The target is the bacterial cysteine-rich protein YhjQ.

Target sequence: MKSMSCIEACQKCAVACQHCLYQMAGMKSSNDCPKCCIECVDLCEQCVRAMVRESRFASRICGLCADACDWCADQCGQHDHEHCQKCAAACRACAKECRQMATAA

Starting antibody Fv, with its heavy (H:) and light (L:) chains each numbered sequentially: VH: QVQLVQSGAEVKKPGASVKVSCKASGYTFTSFSIHWVRQAPGQGLEWMGWIDPDDGGTNYAQKVQGRVTMTADTSTSTAYMDLRSLRSDDTAVYYCARLNVIYRQSVWGQGTTVTVSS VL: DIVMTQTPLSLSVTPGQPASISCKSSQSLEEFPGIILFYWYLQKPGQPPQLLIYEVSNRASGVPDRFSGSGSGTDFTLKISRVEAEDVGIYYCMQSHDDLYTFGQGTKVEIK

Co-folded model of the target and the binder:
């Protein structure tokens, strides 16, 4: 099931971004990593709901989620801390899956 | 044109110290950690630790804990690795590296040969 | 404390033939949140190492598609579908969980 792999990627991404956000709360950040994590959590969770509902808007929500995940991968990937690297990796995988969902005919 | 350029080869006696420099260019130095990785002759890669130039944070491999100090000078975009109480088994090529995969590549210095012999 | 064990340690391959390198970690790399920070590096003769594969299966910039990575848990594999002369060197796996970076022992790939 194509949507199942995207659902799993979004779930892992939301978890990784939330964890990263919490870990950064006690740290100094030099870029947008906290902000993009906030946006990514919300959009990934909405993607999961939209896909499970078979929403008429799922494709467009996934497209927006992919854009947010690309931003987050770029910002969080700039830091070597494990929570940042895991967040970036999760966002890369999620963006790939969501983009496939957004462009499916 | 991201580059890491290291200081030249060193010959040291047991018990001495060595300080290797790594000058970064072509990117924002404080954005990425610098890792140090060494390779003894005919041997594999051994990670030694990293330095975060933004806040001075470090993490060292257990094998060199207590003998190594990694620092960064943001005004010159230069990272340093100071290894003390040298032993003959510290003879190696020492690399500095930006291991972050954000641009789908890693950046390595040319390597600095440190020879420890009496 | 994670140990990365590569097999084989040496490979001699006829040009155009496939090659496969295994890397096994001493513990699962699929800890929270299920993201695996696992990499392959290639050190060509006389050069520093260079990134080949990141996050298990993603090719680094400029890496040909004859290289593929796979794996999960403790078992990871690098495959070269058709070995070329430029692929000669020492291949290292690496993991970066818990802010600790551990390389495998290396696999030397040579052309027969």
């Amino acid at each position: 099931m194509k949507s199942m792999s995207c659902i799993e990627a979004c779930q892992k991404c939301a978890v990784a971004c939330q964890h990263c956000l919490y870990q950064m709360a006690g740290m100094k950040s030099s870029n947008d990593c906290p902000k993009c994590c906030i946006e990514c959590v919300d959009l990934c969770e909405q993607c999961v709901r939209a896909m499970v509902r078979e929403s008429r808007f799922a494709s467009r929500i996934c497209g927006l989620c992919a854009d947010a995940c690309d931003w987050c991968a770029d910002q969080c990937g700039q830091h070597d801390h494990e929570h940042c690297q895991k967040c970036a990796a999760a966002c890369r995988a999620c963006a790939k899956e969501c983009r496939q969902m957004a462009t499916a005919a | 044109q991201v580059q890491l350029v290291q200081s030249g080869a060193e010959v040291k006696k047991p018990g001495a110290s060595v300080k290797v420099s790594c000058k970064a260019s072509g990117y924002t130095f404080t954005s990425f950690s610098i890792h140090w990785v060494r390779q003894a002759p005919g041997q594999g890669l051994e990670w030694m630790g990293w330095i975060d130039p933004d806040d001075g944070g470090t993490n060292y491999a257990q094998k060199v804990q207590g003998r190594v100090t990694m620092t960064a000078d943001t005004s010159t975009s230069t990272a340093y690795m100071d290894l003390r109480s040298l032993r003959s088994d510290d003879t190696a090529v020492y690399y500095c590296a930006r291991l972050n995969v954000i641009y789908r590549q890693s950046v390595w210095g040319q390597g600095t040969t440190v020879t420890v012999s009496s | 404390d994670i140990v990365m064990t590569q097999t084989p340690l040496s490979l001699s391959v006829t040009p155009g033939q496939p090659a496969s390198i295994s890397c096994k970690s001493s513990q699962s790399l699929e800890e929270f949140p299920g993201i695996i920070l696992f990499y392959w590096y290639l050190q060509k003769p006389g050069q520093p190492p260079q990134l080949l594969i990141y996050e298990v299966s993603n090719r680094a910039s400029g890496v040909p598609d004859r290289f593929s990575g796979s794996g999960s848990g403790t078992d990871f594999t690098l495959k070269i579908s058709r070995v070329e002369a430029e692929d000669v060197g020492i291949y290292y796996c690496m993991q970066s969980h818990d802010d600790l970076y551990t390389f495998g022992q290396g696999t030397k790939v040579e052309i027969k």

All structures and binding effects here are computed predictions that only experiments could confirm.

Problem: What does H:F32->L / L:E55->L do to the starting design?

Solution: Predicted affinity decreases sharply, and the starting design remains the current lead. In CDR-L2, L:E55 forms a salt bridge with target R92 and rests against A89; leucine keeps only the A89 contact. In CDR-H1, H:L32 meets target Q78 as the phenylalanine does. Elsewhere, H:S33 loses its backbone hydrogen bond to target D80 while other heavy-chain contacts form. The missing salt bridge is a plausible cause, although the two replacements cannot be separated.

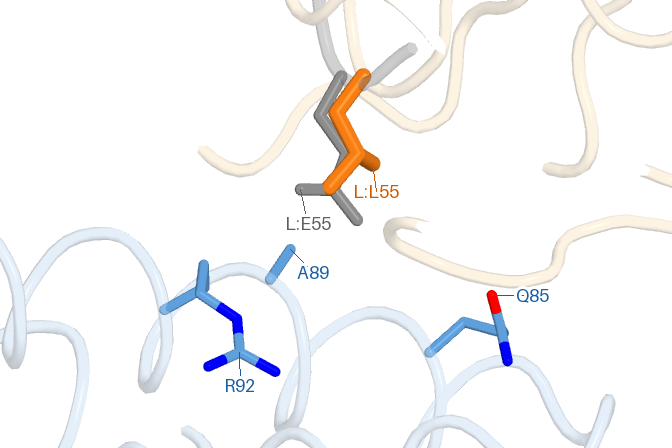
L:E55->L near target Q85, A89 and R92, with the old side chain in gray, the new one in orange and target residues in blue. Only one of the repeated predictions is pictured each time, with dashes for its possible hydrogen bonds; some don't hold up in repeat predictions, and the text doesn't count them.

Problem: How does H:N100->V / L:H97->Y compare with the current lead?

Solution: It underperforms badly in silico and is dropped. H:N100 in CDR-H3 hydrogen-bonds to target D80 and the backbone of G77, whereas L:H97 in CDR-L3 only grazes target E82 and K86. The mutant has no reliably modelled binding position. Valine's side chain cannot form hydrogen bonds, which may explain the loss, though the larger tyrosine could contribute.

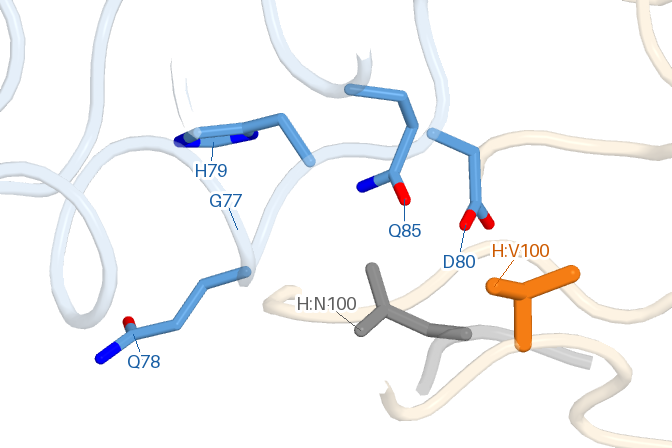
H:N100->V, laid onto the earlier design's pose, near target G77, D80 and Q85.

Problem: What follows from H:F32->M / H:V101->L?

Solution: The pair is predicted to be strongly deleterious, so the lead stands. Flexible methionine replaces the ring lying against target Q78, and leucine enlarges a CDR-H3 residue that just reaches target Q85 and R92. The resulting complex is too uncertain to show which replacement matters.

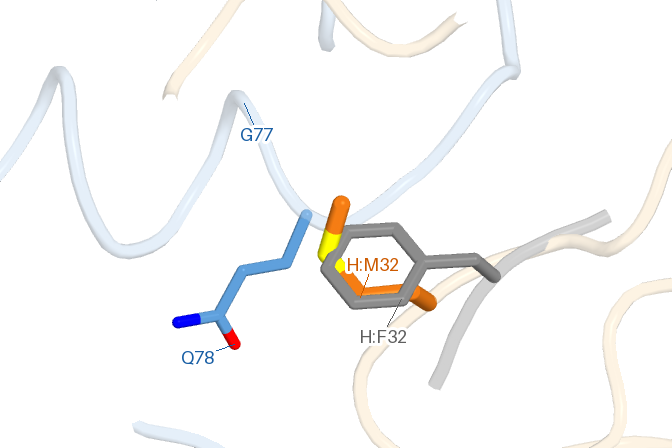
H:F32->M beside target G77 and Q78.

Problem: How does the mutant H:S31->D / L:D99->L fare?

Solution: The modelled interface deteriorates severely, and neither replacement is kept. H:S31 in CDR-H1 has only marginal contact with target Q78, while L:D99 in CDR-L3 hydrogen-bonds to the backbone of target E82. No dependable arrangement emerges for the mutant. Leucine cannot supply that side-chain bond, and the new aspartate may be unwelcome near an acidic stretch of the target.

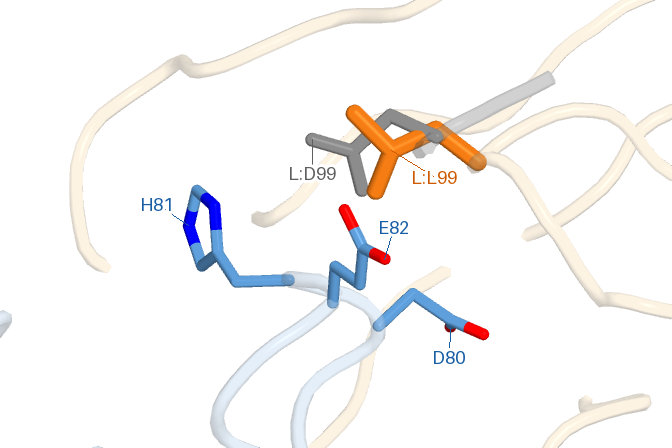
L:D99->L beside target D80, H81 and E82.

Problem: What is the effect of L:F32->H / L:L37->V, both in CDR-L1?

Solution: Predicted affinity decreases steeply, leaving the lead unchanged. L:F32 lies against target V15 and H19 and bonds through its backbone to K86, while L:L37 leans on target Q85 and K86. The mutant cannot be placed with confidence. A more polar ring and a shorter aliphatic side chain probably cover this helical surface less well.

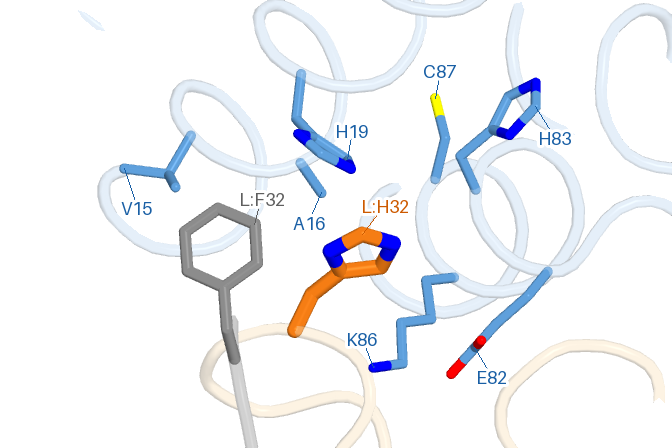
L:F32->H, superimposed on the earlier design's pose, near target V15, H19 and K86.

Problem: What happens with L:H97->G / L:D98->G in CDR-L3?

Solution: This mutant underperforms in silico and is set aside. L:G98 keeps the backbone hydrogen bond to target E82 and removes a negative charge close to that glutamate, while L:G97 loses only a faint contact with target K86. These contacts do not explain the result. One possibility is that adjacent glycines make the loop too flexible.

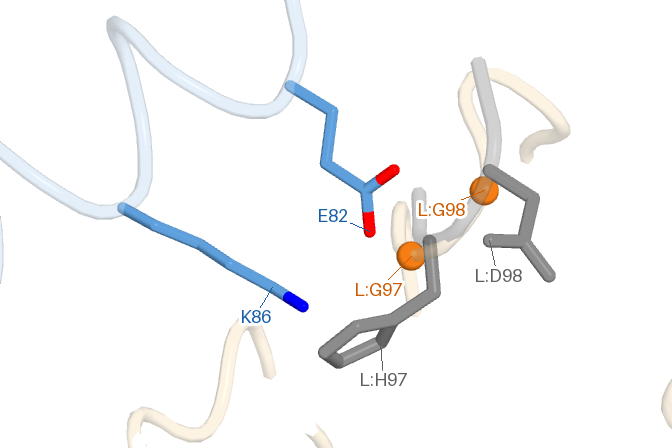
L:H97->G / L:D98->G with target E82 and K86.

Problem: How does the design respond to H:F32->Y / H:I102->L?

Solution: The modelled interface deteriorates, so the current lead stays. H:Y32 retains the contact with target Q78. In CDR-H3, H:I102 touches target D74 and G77, but leucine reaches only D74. H:S33 also loses its backbone bond to target D80, although contacts appear elsewhere. Branching close to the backbone may suit H:102, but the tyrosine could share responsibility.

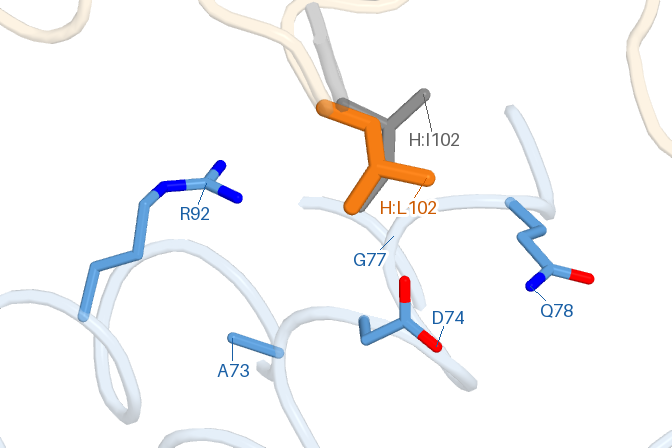
H:I102->L near target D74, G77 and Q78.

Problem: What comes of H:S33->Y / L:D99->N?

Solution: Predicted affinity increases, and this mutant becomes the current lead. H:Y33 in CDR-H1 keeps both the backbone hydrogen bond and the close contact that serine has with target D80. L:N99 gives up the bond to the target E82 backbone and only brushes D80 and E82. Meanwhile, target K86 trades its contacts with L:P33 and L:L37 for a salt bridge with L:E31. That bridge, the larger aromatic surface or less negative charge near the target's acids could each help.

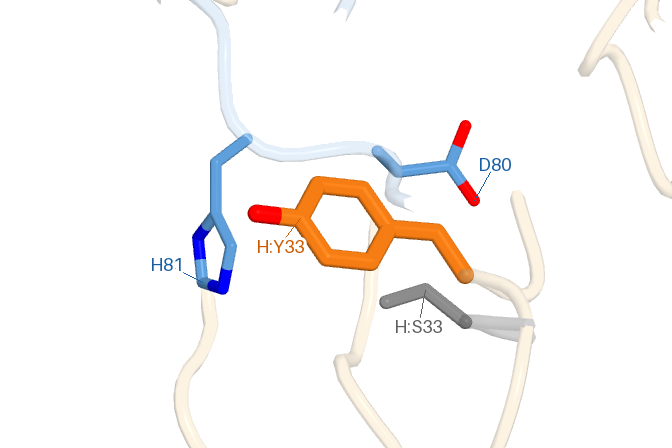
H:S33->Y beside target D80 and H81.

Problem: How does L:D98->G / L:N99->D affect the new lead?

Solution: It is predicted to be deleterious and is not carried forward. L:G98 preserves the backbone bond to target E82, and the restored L:D99 again bonds to that residue's backbone. The heavy chain gains hydrogen bonds to target D80 and H81, but H:Y33 loses its backbone bond to D80. These mixed changes offer no clear explanation, though both mutants with glycine at L:98 fall behind, which is consistent with a cost in loop flexibility.

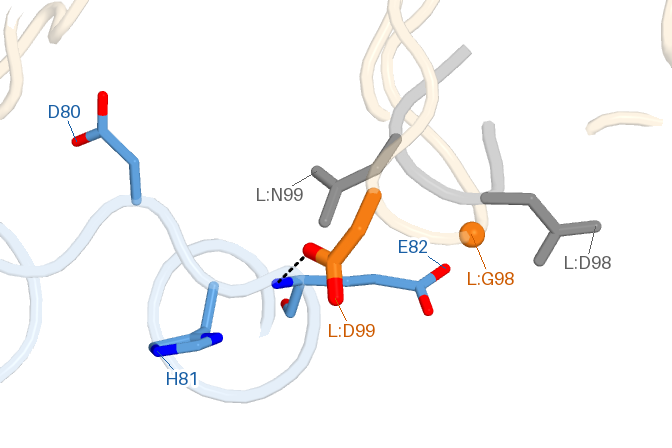
L:D98->G / L:N99->D near target D80, H81 and E82.

Problem: What results from introducing two tyrosines, H:N100->Y / L:D98->Y?

Solution: The modelled interface deteriorates greatly, and the lead is retained. H:N100 sits against target D80, bonding to it and to the G77 backbone, while the backbone of L:D98 bonds to target E82. The mutant yields no trustworthy complex. An aromatic ring may be too large for the asparagine's site, although the light-chain replacement could also interfere.

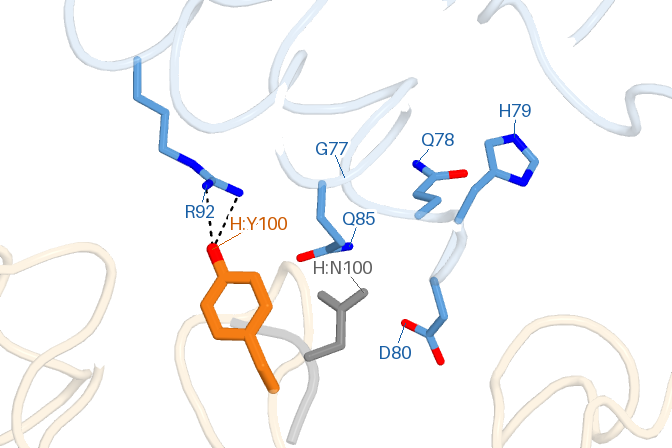
H:N100->Y among target G77, D80, Q85 and R92.

Problem: Where does H:N100->W / L:G34->Y leave the design?

Solution: It underperforms by a wide margin in silico and is discarded. Tryptophan replaces the compact amide that bonds to target G77 and D80, and tyrosine replaces a CDR-L1 glycine that skims target K12. The new contacts cannot be modelled reliably. Crowding at H:100 is again plausible, as is a change of loop shape on losing the glycine.

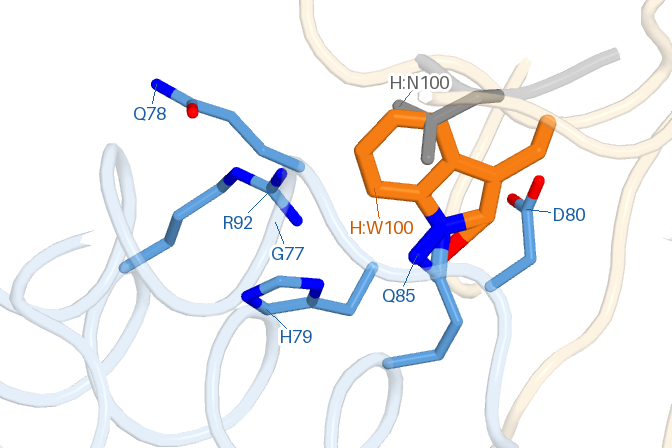
H:N100->W among target G77, D80, Q85 and R92.

Problem: What does H:G57->E / L:S96->Y change?

Solution: The modelled interface improves, and both replacements enter the current lead. H:G57 in CDR-H2 has no consistent target contact, whereas glutamate reaches far enough to hydrogen-bond with target H81. L:S96 in CDR-L3 hardly meets target E82, but tyrosine lies along D80, H81 and E82 and bonds to the backbone of D80 and E82. Nearby, H:Y33 loses its backbone bond to target D80 but gains contact with H79 and H81, and H:H35 bonds to D80. Both longer side chains appear to fill unused space around this target loop, so neither earns sole credit.

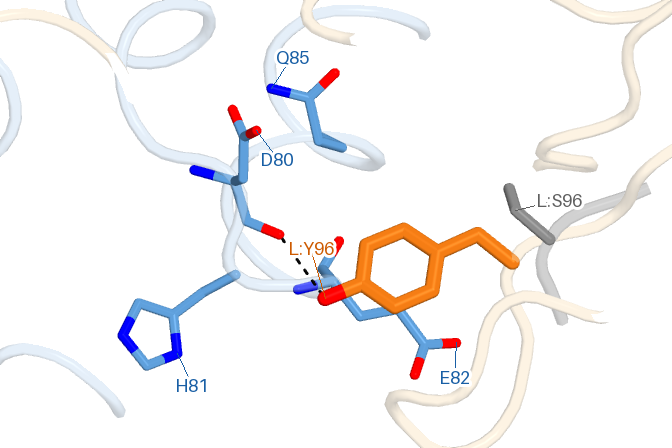
L:S96->Y with target D80, H81, E82 and Q85.

Problem: What is the outcome of adding two aspartates, L:G34->D / L:N99->D?

Solution: The pair is predicted to be roughly neutral, and the lead does not change. L:D34, like glycine, stays at the fringe of target K12. L:D99 keeps the backbone bond that L:N99 now makes to target E82 and adds a bond to the E82 backbone, but brings two negative charges together. Contacts between H:I102 and target Q78, and between L:P33 and target V15, disappear. The gains and losses may simply cancel.

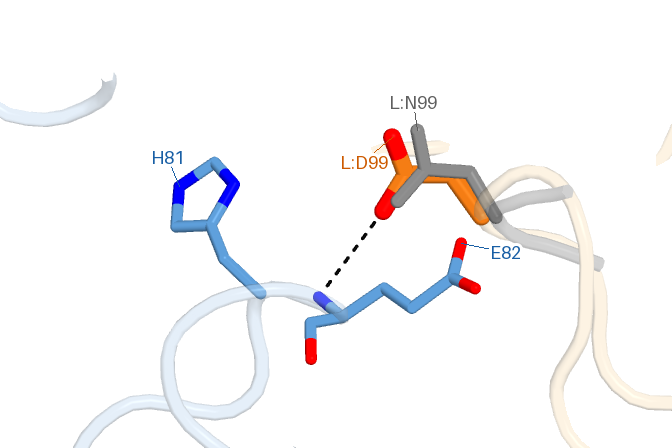
L:N99->D beside target H81 and E82.

Problem: How does H:N100->S / H:I102->V in CDR-H3 perform?

Solution: It outperforms the current lead in silico and takes its place. H:S100 keeps the hydrogen bond to the target G77 backbone while giving up the one to D80. H:V102 holds the isoleucine's contacts with target D74 and Q78 and adds G77. The smaller side chains may let the loop settle closer to the helix, while retaining a polar group at H:100 and branching near the backbone at H:102.

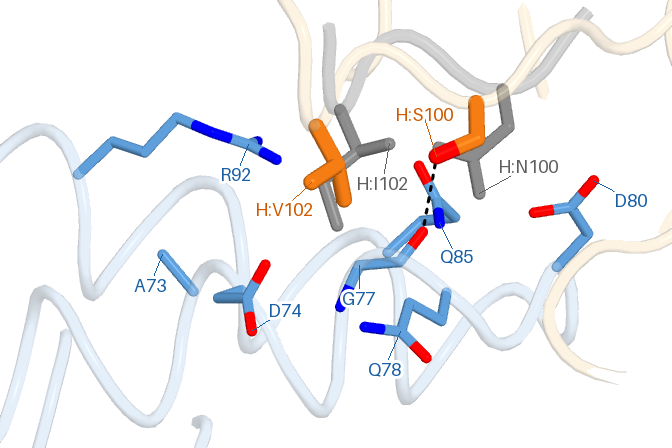
H:N100->S / H:I102->V near target D74, G77, Q78 and D80.

Problem: What happens when CDR-L1 receives L:P33->Q / L:L37->Y?

Solution: Predicted affinity decreases markedly, and the mutant is rejected. In the lead, L:P33 nestles against target A16 and K86, and L:L37 against target Q85 and K86. No convincing placement is found after the replacements. Losing proline's rigidity or fitting a bulky ring into the leucine's space might disrupt the loop.

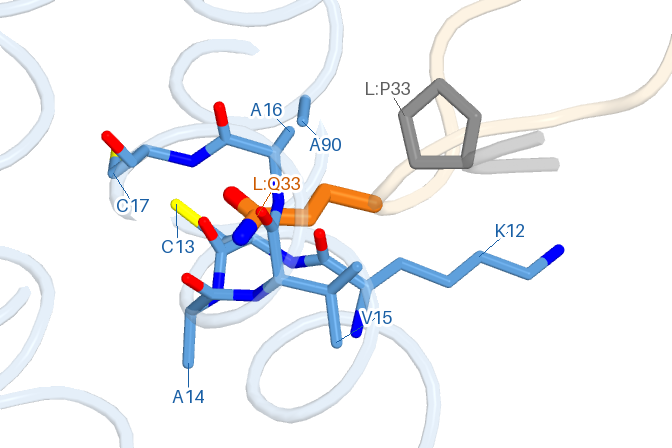
L:P33->Q, overlaid on the earlier design's pose, near target K12, V15 and A16.

Problem: What effect does H:F32->H / H:S100->L have?

Solution: It is predicted to be highly deleterious, so the lead holds. H:H32 maintains contact with target Q78 and adds a hydrogen bond to its backbone. H:L100 presses against target D80 and Q85 but loses the bond to G77. Elsewhere, H:Y33 loses contact with target H81, and L:P33 with target K86, while L:E31 forms a salt bridge with K86 but nears the like-charged target E82. The lost G77 bond is a likely cause, in keeping with the other hydrophobic replacements at H:100, though the histidine's part is unresolved.

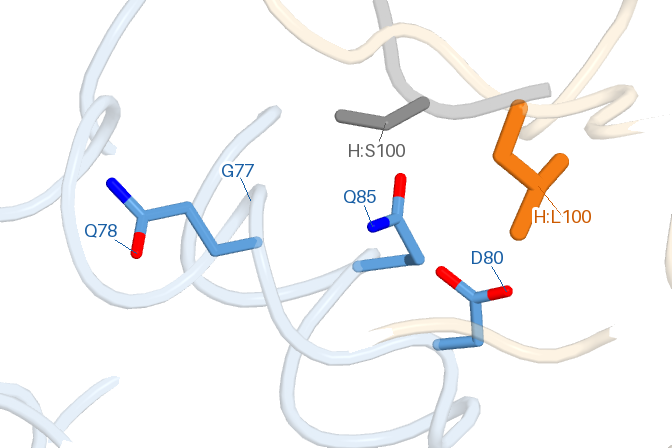
H:S100->L near target G77, Q78, D80 and Q85.

The best design overall carries H:S33->Y / H:G57->E / H:N100->S / H:I102->V / L:S96->Y / L:D99->N. It far outperforms the starting design in silico, and its interface is modelled with confidence.

Final sequence: VH: QVQLVQSGAEVKKPGASVKVSCKASGYTFTSFYIHWVRQAPGQGLEWMGWIDPDDGETNYAQKVQGRVTMTADTSTSTAYMDLRSLRSDDTAVYYCARLSVVYRQSVWGQGTTVTVSS VL: DIVMTQTPLSLSVTPGQPASISCKSSQSLEEFPGIILFYWYLQKPGQPPQLLIYEVSNRASGVPDRFSGSGSGTDFTLKISRVEAEDVGIYYCMQYHDNLYTFGQGTKVEIK

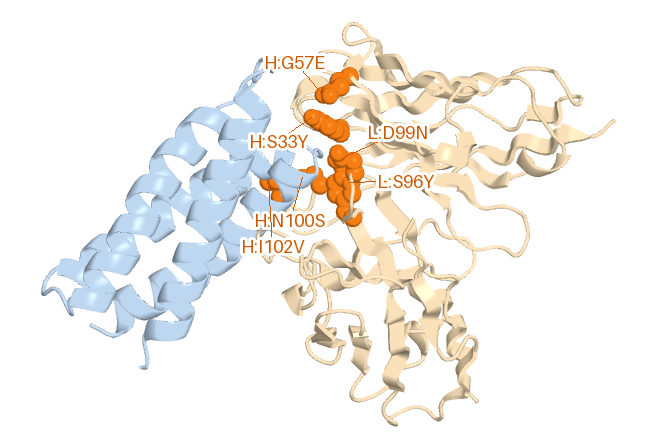
The whole final complex, with the target in pale blue, the binder in pale orange and side chains that differ from the start as orange spheres.

The predictions favor a binder that surrounds target H79 through E82 with aromatic and hydrogen-bonding groups. H:Y33, H:W50 and L:Y96 supply the rings, H:H35 and H:E57 bond to target D80 and H81, and L:D98 and L:N99 bond to target E82. Beside this patch, they favor a small polar residue at H:100 that reaches the target G77 backbone, valine or isoleucine at H:102, and phenylalanine at H:32 against target Q78. On the neighboring helices, they favor keeping the nonpolar set of L:F32, L:P33, L:I35 and L:L37, together with an acid at L:55 opposite target R92.

The changes to avoid, by the same predictions, are hydrophobic or bulky residues at H:100, glycine at L:98, leucine at L:99, reshaping of the nonpolar CDR-L1 contacts and loss of the salt bridge to target R92. Because every mutant carries two replacements, each single-position preference is an inference, and the best supported is a small, polar side chain at H:100.